Target, uracil-DNA glycosylase from a Thermoplasmata archaeon: MAGAVGAEWTALSREIRGCALCPLHRTRTQTVIYRGGEHPWVVFIGEAPGKAEDLAGAPFVGRAGAKLDAGIARLGLGPTEFGIVNVLKCRPPANRFAVEAARTCRPYLERQLALLRPQVVVTLGRWALRSMDPGAPPIMTAAGIPRPVGGWEVYPLLHPAAIRSRATAHRWERDLGTLAQWLNEQRR

Starting design, an 86-residue minibinder: MSKEELKEKIEELLFMAEHLQQTAENMKDSFKNLLKVLKKAKREGKISEESYRDIKFLINNIKGLNGYFLTDLKYFKKRAEEVARS

Predicted structure:
């Protein structure tokens, strides 16, 4: 199994750190590449770095990251069993997701997935889902329903930052529970 | 509100959704024309290469958002039609 280690991963990561392919490089503090084990079974794909992530250089280290970490623990995934990336490697101005930046940045995500080779991909939010599957239904329809996409088993979730009401918290808890069951089926 | 009143409100929303869909479809041509104008301005030296790339990025981003809006609108119309028929 390939992983977040070795010459190809190191070379890809170096390329991402110096990237200037889209305008987001002009406003980032640094690129945000990866957090997790060397050989993750499950890869979580978020949308873009926020302020905390941009400063730290690691994905999901702010408030949304804390909610994701709690969810991962409830899934029973140990620290070597998961990895976390974003579609965008650079923080967008005002945290406003740019679909053209996602199109430009997408080849890095593809190369990361090709090296990581997870069994399961969990998308976090509508833009992560749409980057994997452009024709996907709206996130409120798609969340909690696994989908085969381009050779991957993809499980969409709401983005942790979108959990701001009792209704979205309930949906998050329900879909996380269904994910736990589905992951157990995939392990066999 | 009665079931008939609800159905009428849904059909009003569907009528508005058709208008929005047509507007978004028409904007595809506007984006193409805008990109043509921008490219001509670059060739004629009226904008820098950097400004051209920056403005082109912004136009393509709006075009991409318009495409996703059309996708969401299709899902809305389908579901609303199902509810109106029930």
């Amino acid at each position: 199994m390939a992983g977040a280690v070795g010459a190809e991963w190191t070379a890809l990561s170096r390329e991402i750190r110096g990237c200037a392919l889209c305008p987001l490089h002009r406003t980032r503090t640094q690129t945000v590449i990866y957090r997790g084990g060397e050989h993750p079974w499950v890869v979580f794909i978020g949308e873009a770095p926020g302020k905390a992530e941009d400063l730290a250089g690691a994905p999901f280290v702010g408030r949304a990251g804390a909610k994701l970490d709690a969810g991962i623990a409830r899934l029973g995934l140990g620290p070597t069993e998961f990895g976390i990336v974003n579609v965008l490697k650079c923080r967008p101005p005002a945290n406003r997701f740019a679909v053209e930046a996602a199109r430009t940045c997408r080849p890095y995500l593809e190369r990361q997935l090709a090296l990581l080779r997870p069994q399961v991909v969990v998308t976090l939010g509508r833009w992560a889902l749409r980057s994997m599957d452009p024709g996907a239904p709206p996130i409120m329809t798609a969340a909690g329903i696994p989908r085969p996409v381009g050779g991957w088993e993809v499980y969409p979730l709401l983005h942790p930052a979108a959990i701001r009401s009792r209704a979205t918290a309930h949906r998050w808890e329900r879909d996380l529970g269904t994910l736990a069951q589905w992951l157990n089926e995939q392990r066999r | 509100m009665s079931k008939e009143e609800l159905k009428e409100k849904i059909e009003e929303l569907l009528f508005m959704a058709e208008h929005l869909q047509q507007t978004a479809e028409n904007m595809k041509d506007s984006f193409k024309n805008l990109l043509k104008v921008l490219k001509k301005a670059k060739r004629e030296g009226k904008i820098s290469e950097e400004s051209y790339r920056d403005i082109k990025f912004l136009i393509n981003n709006i075009k991409g958002l318009n495409g996703y809006f059309l996708t969401d609108l299709k899902y809305f119309k389908k579901r609303a039609e199902e509810v109106a028929r029930s």

The binder's second helix lies across the site, from target P23 and R26, past the stretch A98 to A101, to W127, R130 and the loop prolines P137 and P138. All structures and outcomes here are computed, and none has been tested experimentally. Mutations are always in the binder, and each trial is compared with the parent, the best design so far.

## Trial 1

Problem: Binder F57 packs against target P23, E100 and A101, Y68 against V99, W127 and R130, and Y75 against P137 and P138. How would F57I, Y68F and Y75F fare together?

Solution: Likely far worse than the parent. No reliable pose emerges. One ring and two hydroxyls go at once, so the cause is unresolved.

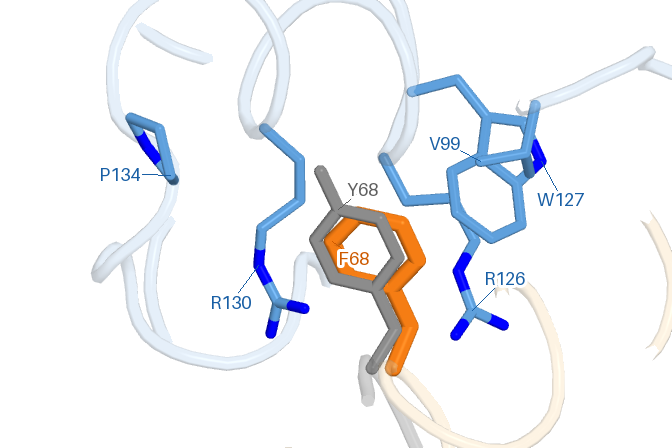
Y68F near target V99, W127 and R130, with the old side chain gray, the new orange and the target blue. Dashes in these pictures mark polar contacts in a single prediction; only those that persist from model to model count as bonds in the text.

## Trial 2

Problem: Binder Y75 rests on target P137 and P138. Does Y75R enhance binding?

Solution: No, predicted binding is greatly diminished, and the placement is uncertain. Aromatic rings stack well on proline, which flexible, charged arginine probably cannot match.

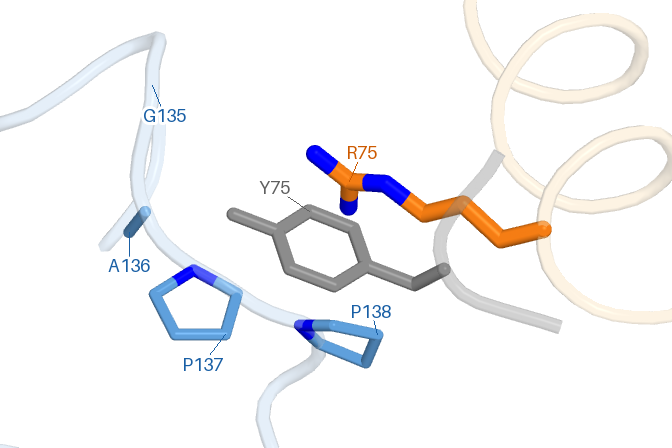
Y75R beside target P137 and P138.

## Trial 3

Problem: Binder N61 packs on target A98 and E100 and hydrogen-bonds to the V99 and E100 backbone. Which way does binding move with N61L, plus F57T by target P23 and Y75W by the proline pair?

Solution: Sharply downward in the prediction, with no dependable pose. Leucine cannot make those hydrogen bonds, though any of the three mutations could be responsible.

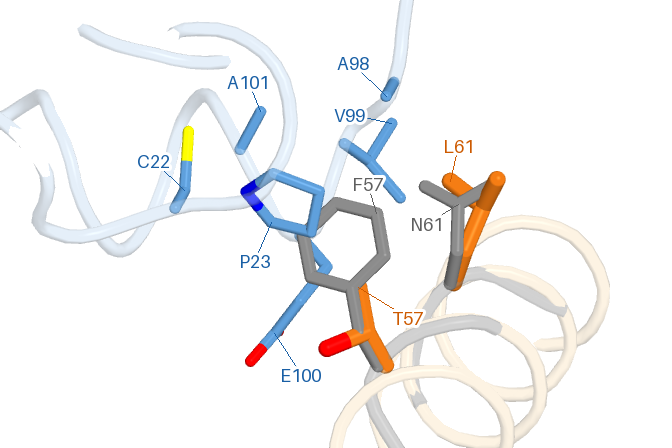
N61L and F57T, overlaid on the parent's pose, near target P23 and A98 to A101.

## Trial 4

Problem: N61Q lengthens the side chain that bonds to the target's V99 and E100 backbone. Where does this variant stand?

Solution: Behind the parent in predicted binding, with its position unsettled. The amide survives, but an extra carbon probably carries it past its partners.

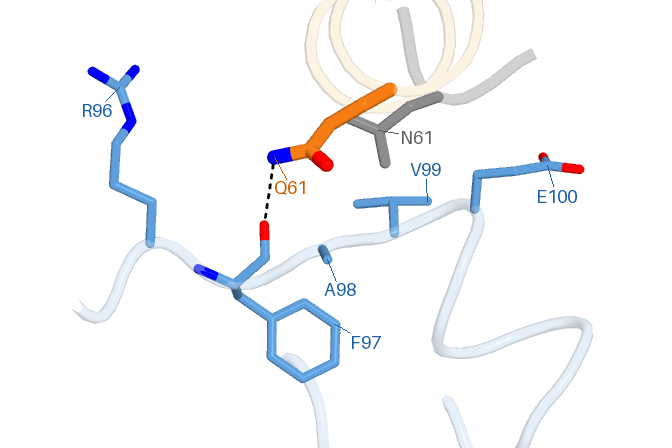
N61Q beside target A98, V99 and E100.

## Trial 5

Problem: Binder D54 and D72 form salt bridges with target R26 and R130, respectively, and Y75 covers the proline pair. How would D54L, D72M and Y75W fare?

Solution: Likely far worse, and no clear docking is found. Losing both acids is a plausible cause, but the bulkier tryptophan may contribute.

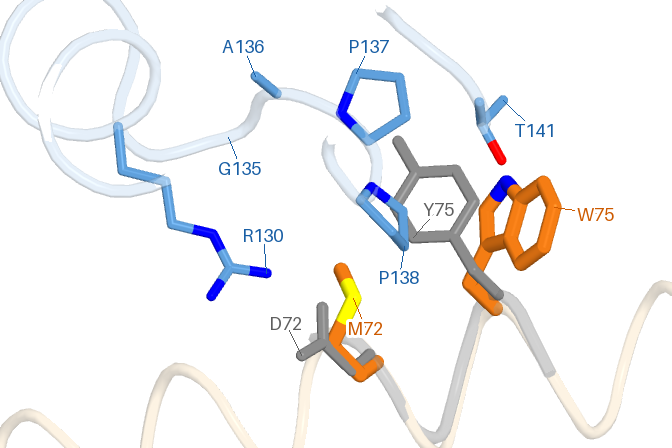
Y75W and D72M, overlaid on the parent's pose, near target R130, P137 and P138.

## Trial 6

Problem: Binder Y68 lies against target V99, W127 and R130. Does Y68F alone enhance binding?

Solution: No, predicted binding is essentially unaltered. F68 keeps those contacts and adds target P134, while binder D72 gains a salt bridge to target R126. The ring seems to matter more than the hydroxyl. The parent stays.

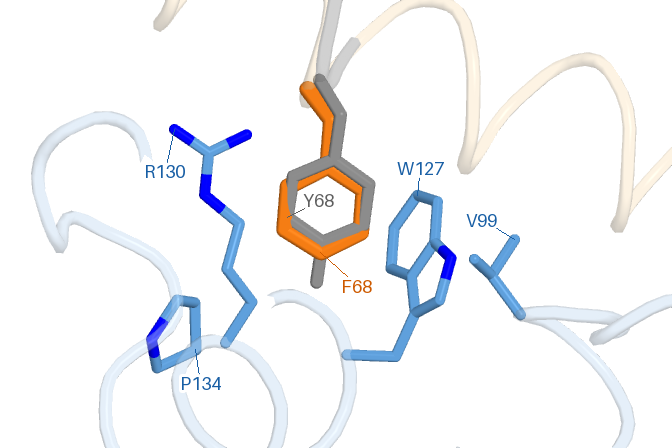
Y68F among target V99, W127, R130 and P134.

## Trial 7

Problem: N61L, now alone, replaces the amide that bonds to the target's V99 and E100 backbone. Which way does binding move?

Solution: Steeply downward in the model, leaving no trustworthy pose. Leucine is similar in size but nonpolar. Together with N61Q, this suggests the site needs both asparagine's polarity and its length.

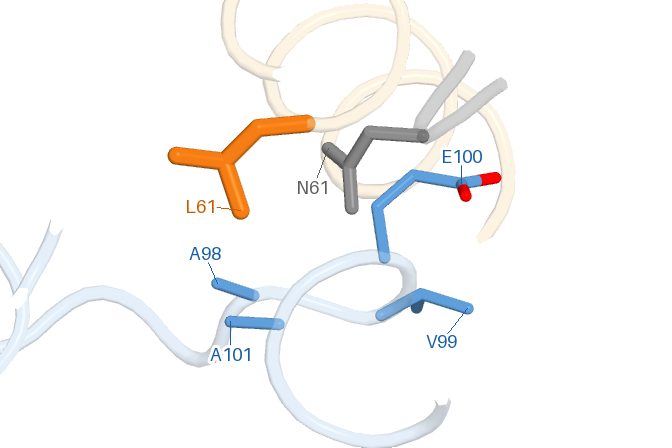
N61L beside target A98 to A101.

## Trial 8

Problem: Binder N33, in the first helix, and Y52, in the second, have no steady target contact, while Y68 meets target V99, W127 and R130. Where does the N33K, Y52E, Y68F variant stand?

Solution: Far ahead in predicted binding, and it becomes the parent. F68 keeps its neighbors, and salt bridges appear from binder E50 to target R26 and binder D72 to target R126. Y68F alone was neutral, so the gain probably involves K33, E52 or both. Neither touches the target steadily, so any effect is presumably indirect.

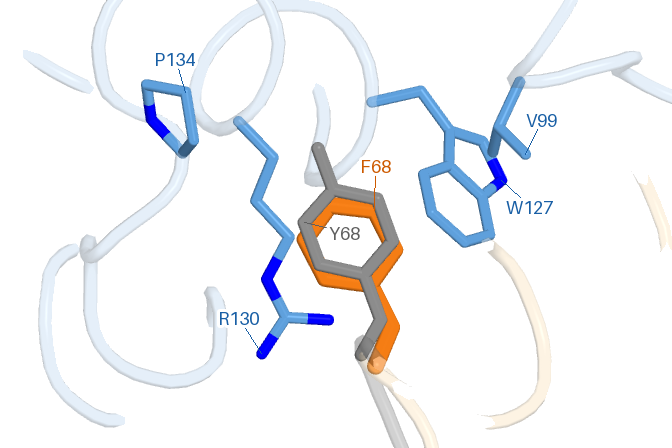
Y68F against target V99, W127 and R130.

## Trial 9

Problem: Binder F57 meets target P23, E100 and A101, N60 touches E100, and F68 covers V99, W127 and R130. How would F57Y, N60R and F68Y fare?

Solution: Likely far worse, without a convincing pose. Position 68 accepted either ring earlier, which points toward the other two mutations, even though arginine might seem to suit E100.

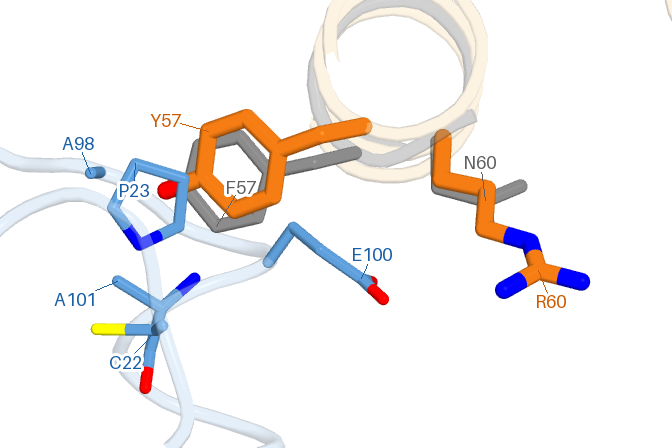
F57Y and N60R near target P23, E100 and A101.

## Trial 10

Problem: Binder E18 and H19, in the first helix, lack steady target contacts, while F57 sits on target P23, E100 and A101. Do E18D, H19Q and F57Y enhance binding?

Solution: No, modelled binding is much diminished, and the pose is indeterminate. A hydroxyl may crowd position 57, but F57Y is not tested alone.

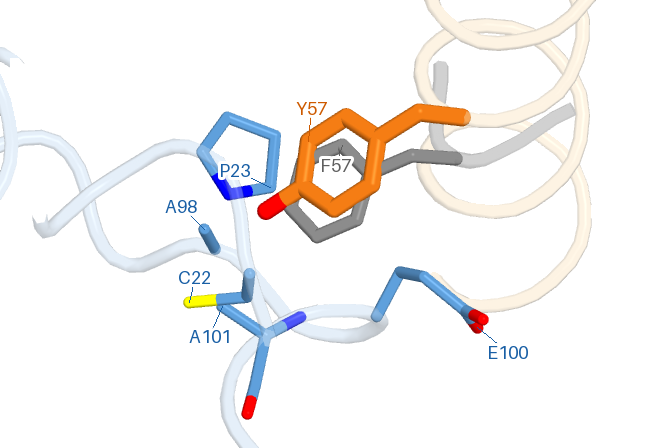
F57Y beside target P23, E100 and A101.

## Trial 11

Problem: Binder L65 packs on target V99 and W127. Which way does binding move with L65M, plus F57Y by target P23 and N61R at the V99 and E100 backbone?

Solution: Far downward in the prediction, with no reliable placement. Given the single mutations at 61, arginine there is a likely culprit, though the others may contribute.

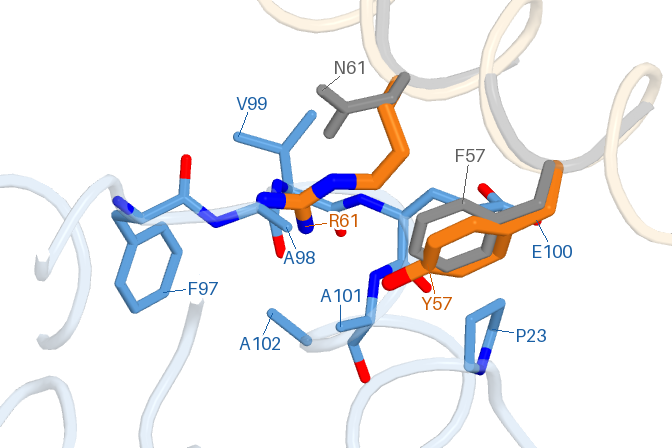
N61R and F57Y, overlaid on the parent's pose, near target P23 and F97 to A102.

## Trial 12

Problem: Binder D72 forms salt bridges with target R126 and R130. Where does D72E stand?

Solution: Far behind the parent in predicted binding, and the docking is uncertain. The charge is unchanged, so aspartate's shorter reach probably fits the two arginines better.

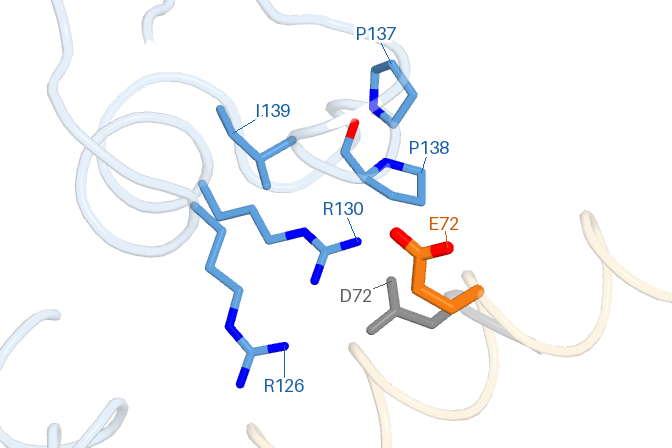
D72E, overlaid on the parent's pose, near target R126 and R130.

## Trial 13

Problem: Binder L65 lies on target V99 and W127. How would L65I fare?

Solution: Likely far worse. I65 only grazes V99 and loses W127, although binder F68 picks up target P134. Isoleucine branches closer to the backbone and probably cannot reach as well.

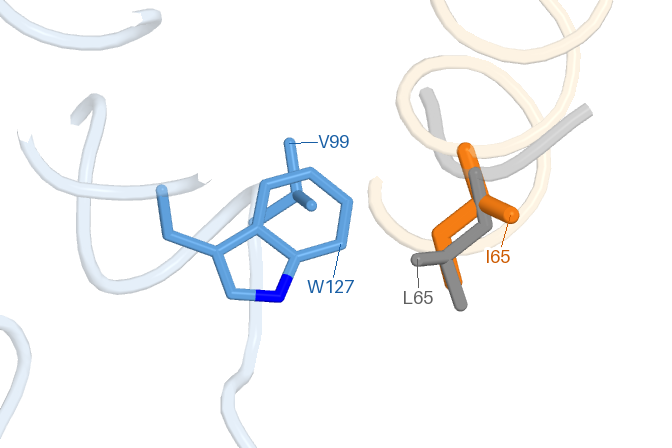
L65I near target V99 and W127.

## Trial 14

Problem: Binder E50 pairs with target R26, F57 packs on P23, E100 and A101, and N61 bonds to the V99 and E100 backbone. Do E50D, F57Q and N61T enhance binding?

Solution: No, predicted binding falls steeply, and no pose is well supported. A shortened acid, a lost ring and a lost amide could each contribute.

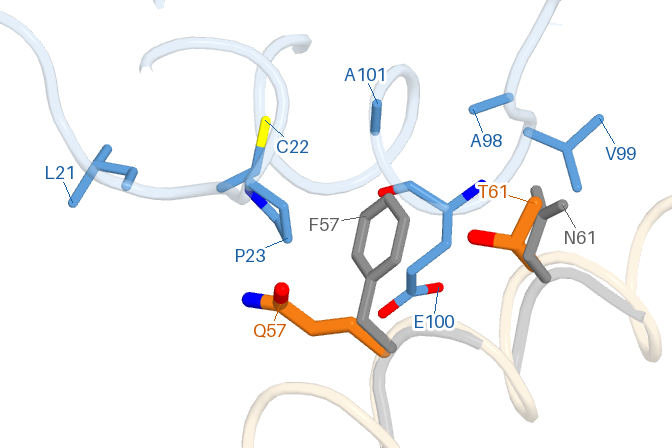
N61T and F57Q, overlaid on the parent's pose, near target P23 and A98 to A101.

## Trial 15

Problem: Binder D54 forms a salt bridge with target R26. Which way does binding move with D54I?

Solution: Downward in the prediction. I54 makes no lasting contact. Binder F68 reaches target P134, and Y75 packs on A136 and bonds to the G135 backbone, but these apparently cannot offset the lost charge pair.

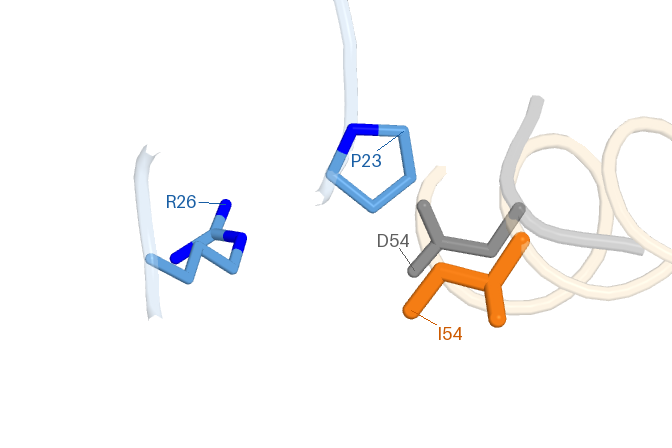
D54I near target P23 and R26.

## Trial 16

Problem: Binder T23, in the first helix, has no steady target contact. Where does T23E stand?

Solution: Far behind in predicted binding. E23 finds no partner either. Binder F68 gains target P134 and Y75 bonds to the G135 backbone, while the bridge from E50 to target R26 disappears. The contacts do not explain how this mutation causes that.

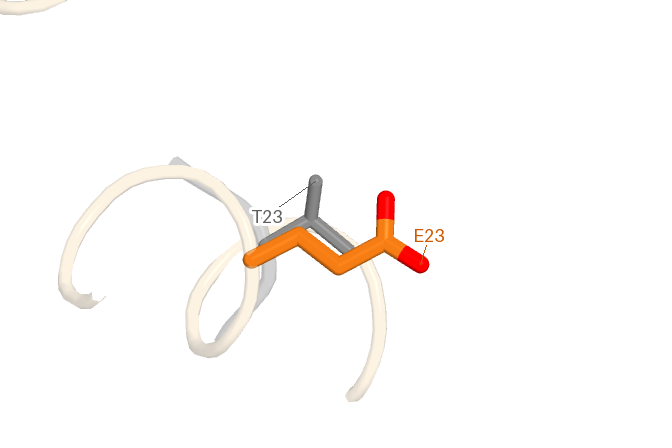
T23E, with the old binder overlaid on the new pose and no target residue near enough to draw.

## Trial 17

Problem: Binder L65 packs against target V99 and W127. How would L65Q fare?

Solution: Likely far better, and it becomes the parent. Q65 keeps both contacts and hydrogen-bonds to the target's F97 backbone. The pose shifts: in the binder's first helix, E8 packs on target A167 and bonds to H170, and E11 bonds to the A167 backbone. Glutamine probably preserves the reach that isoleucine lacks while adding a polar anchor.

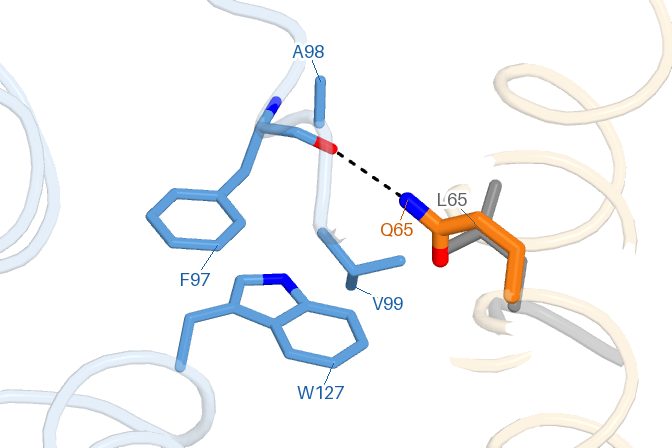
L65Q among target F97, A98, V99 and W127.

## What this target wants

The best design carries N33K, Y52E, L65Q and Y68F, and its predicted binding is far better than the start's, with a confidently modelled interface.

Final sequence: MSKEELKEKIEELLFMAEHLQQTAENMKDSFKKLLKVLKKAKREGKISEESERDIKFLINNIKGQNGFFLTDLKYFKKRAEEVARS

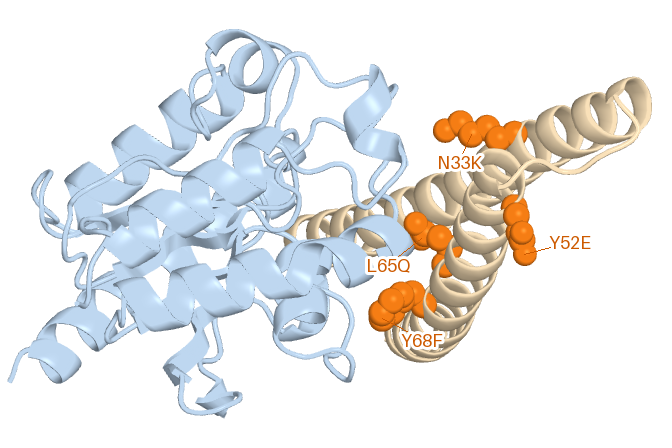
The final complex, with the target pale blue, the binder pale orange and the mutated side chains as orange spheres.

On the binder's second helix, the predictions favor acids facing the target's arginines: E50 and D54 for R26, and the short D72 for R126 and R130. They favor amides against the target's backbone, specifically N61 for V99 and E100 and Q65 for F97. Rings supply the packing: F57 by target P23, either F or Y at 68 by W127, and Y75 on the prolines. F57 is only ever changed alongside other positions, so its case is less certain. K33 and E52 are best kept together.

In the final model, the first helix also contributes. Binder F15 packs among target I139, M140, L158, A162 and T168, binder H19, Q22 and T23 hydrogen-bond to target R126, and binder E8 and E11 hold target A167.

The predictions disfavor lengthening N61 or D72, placing nonpolar residues at 54 or 61, and using isoleucine at 65, arginine at 75 or glutamate at 23.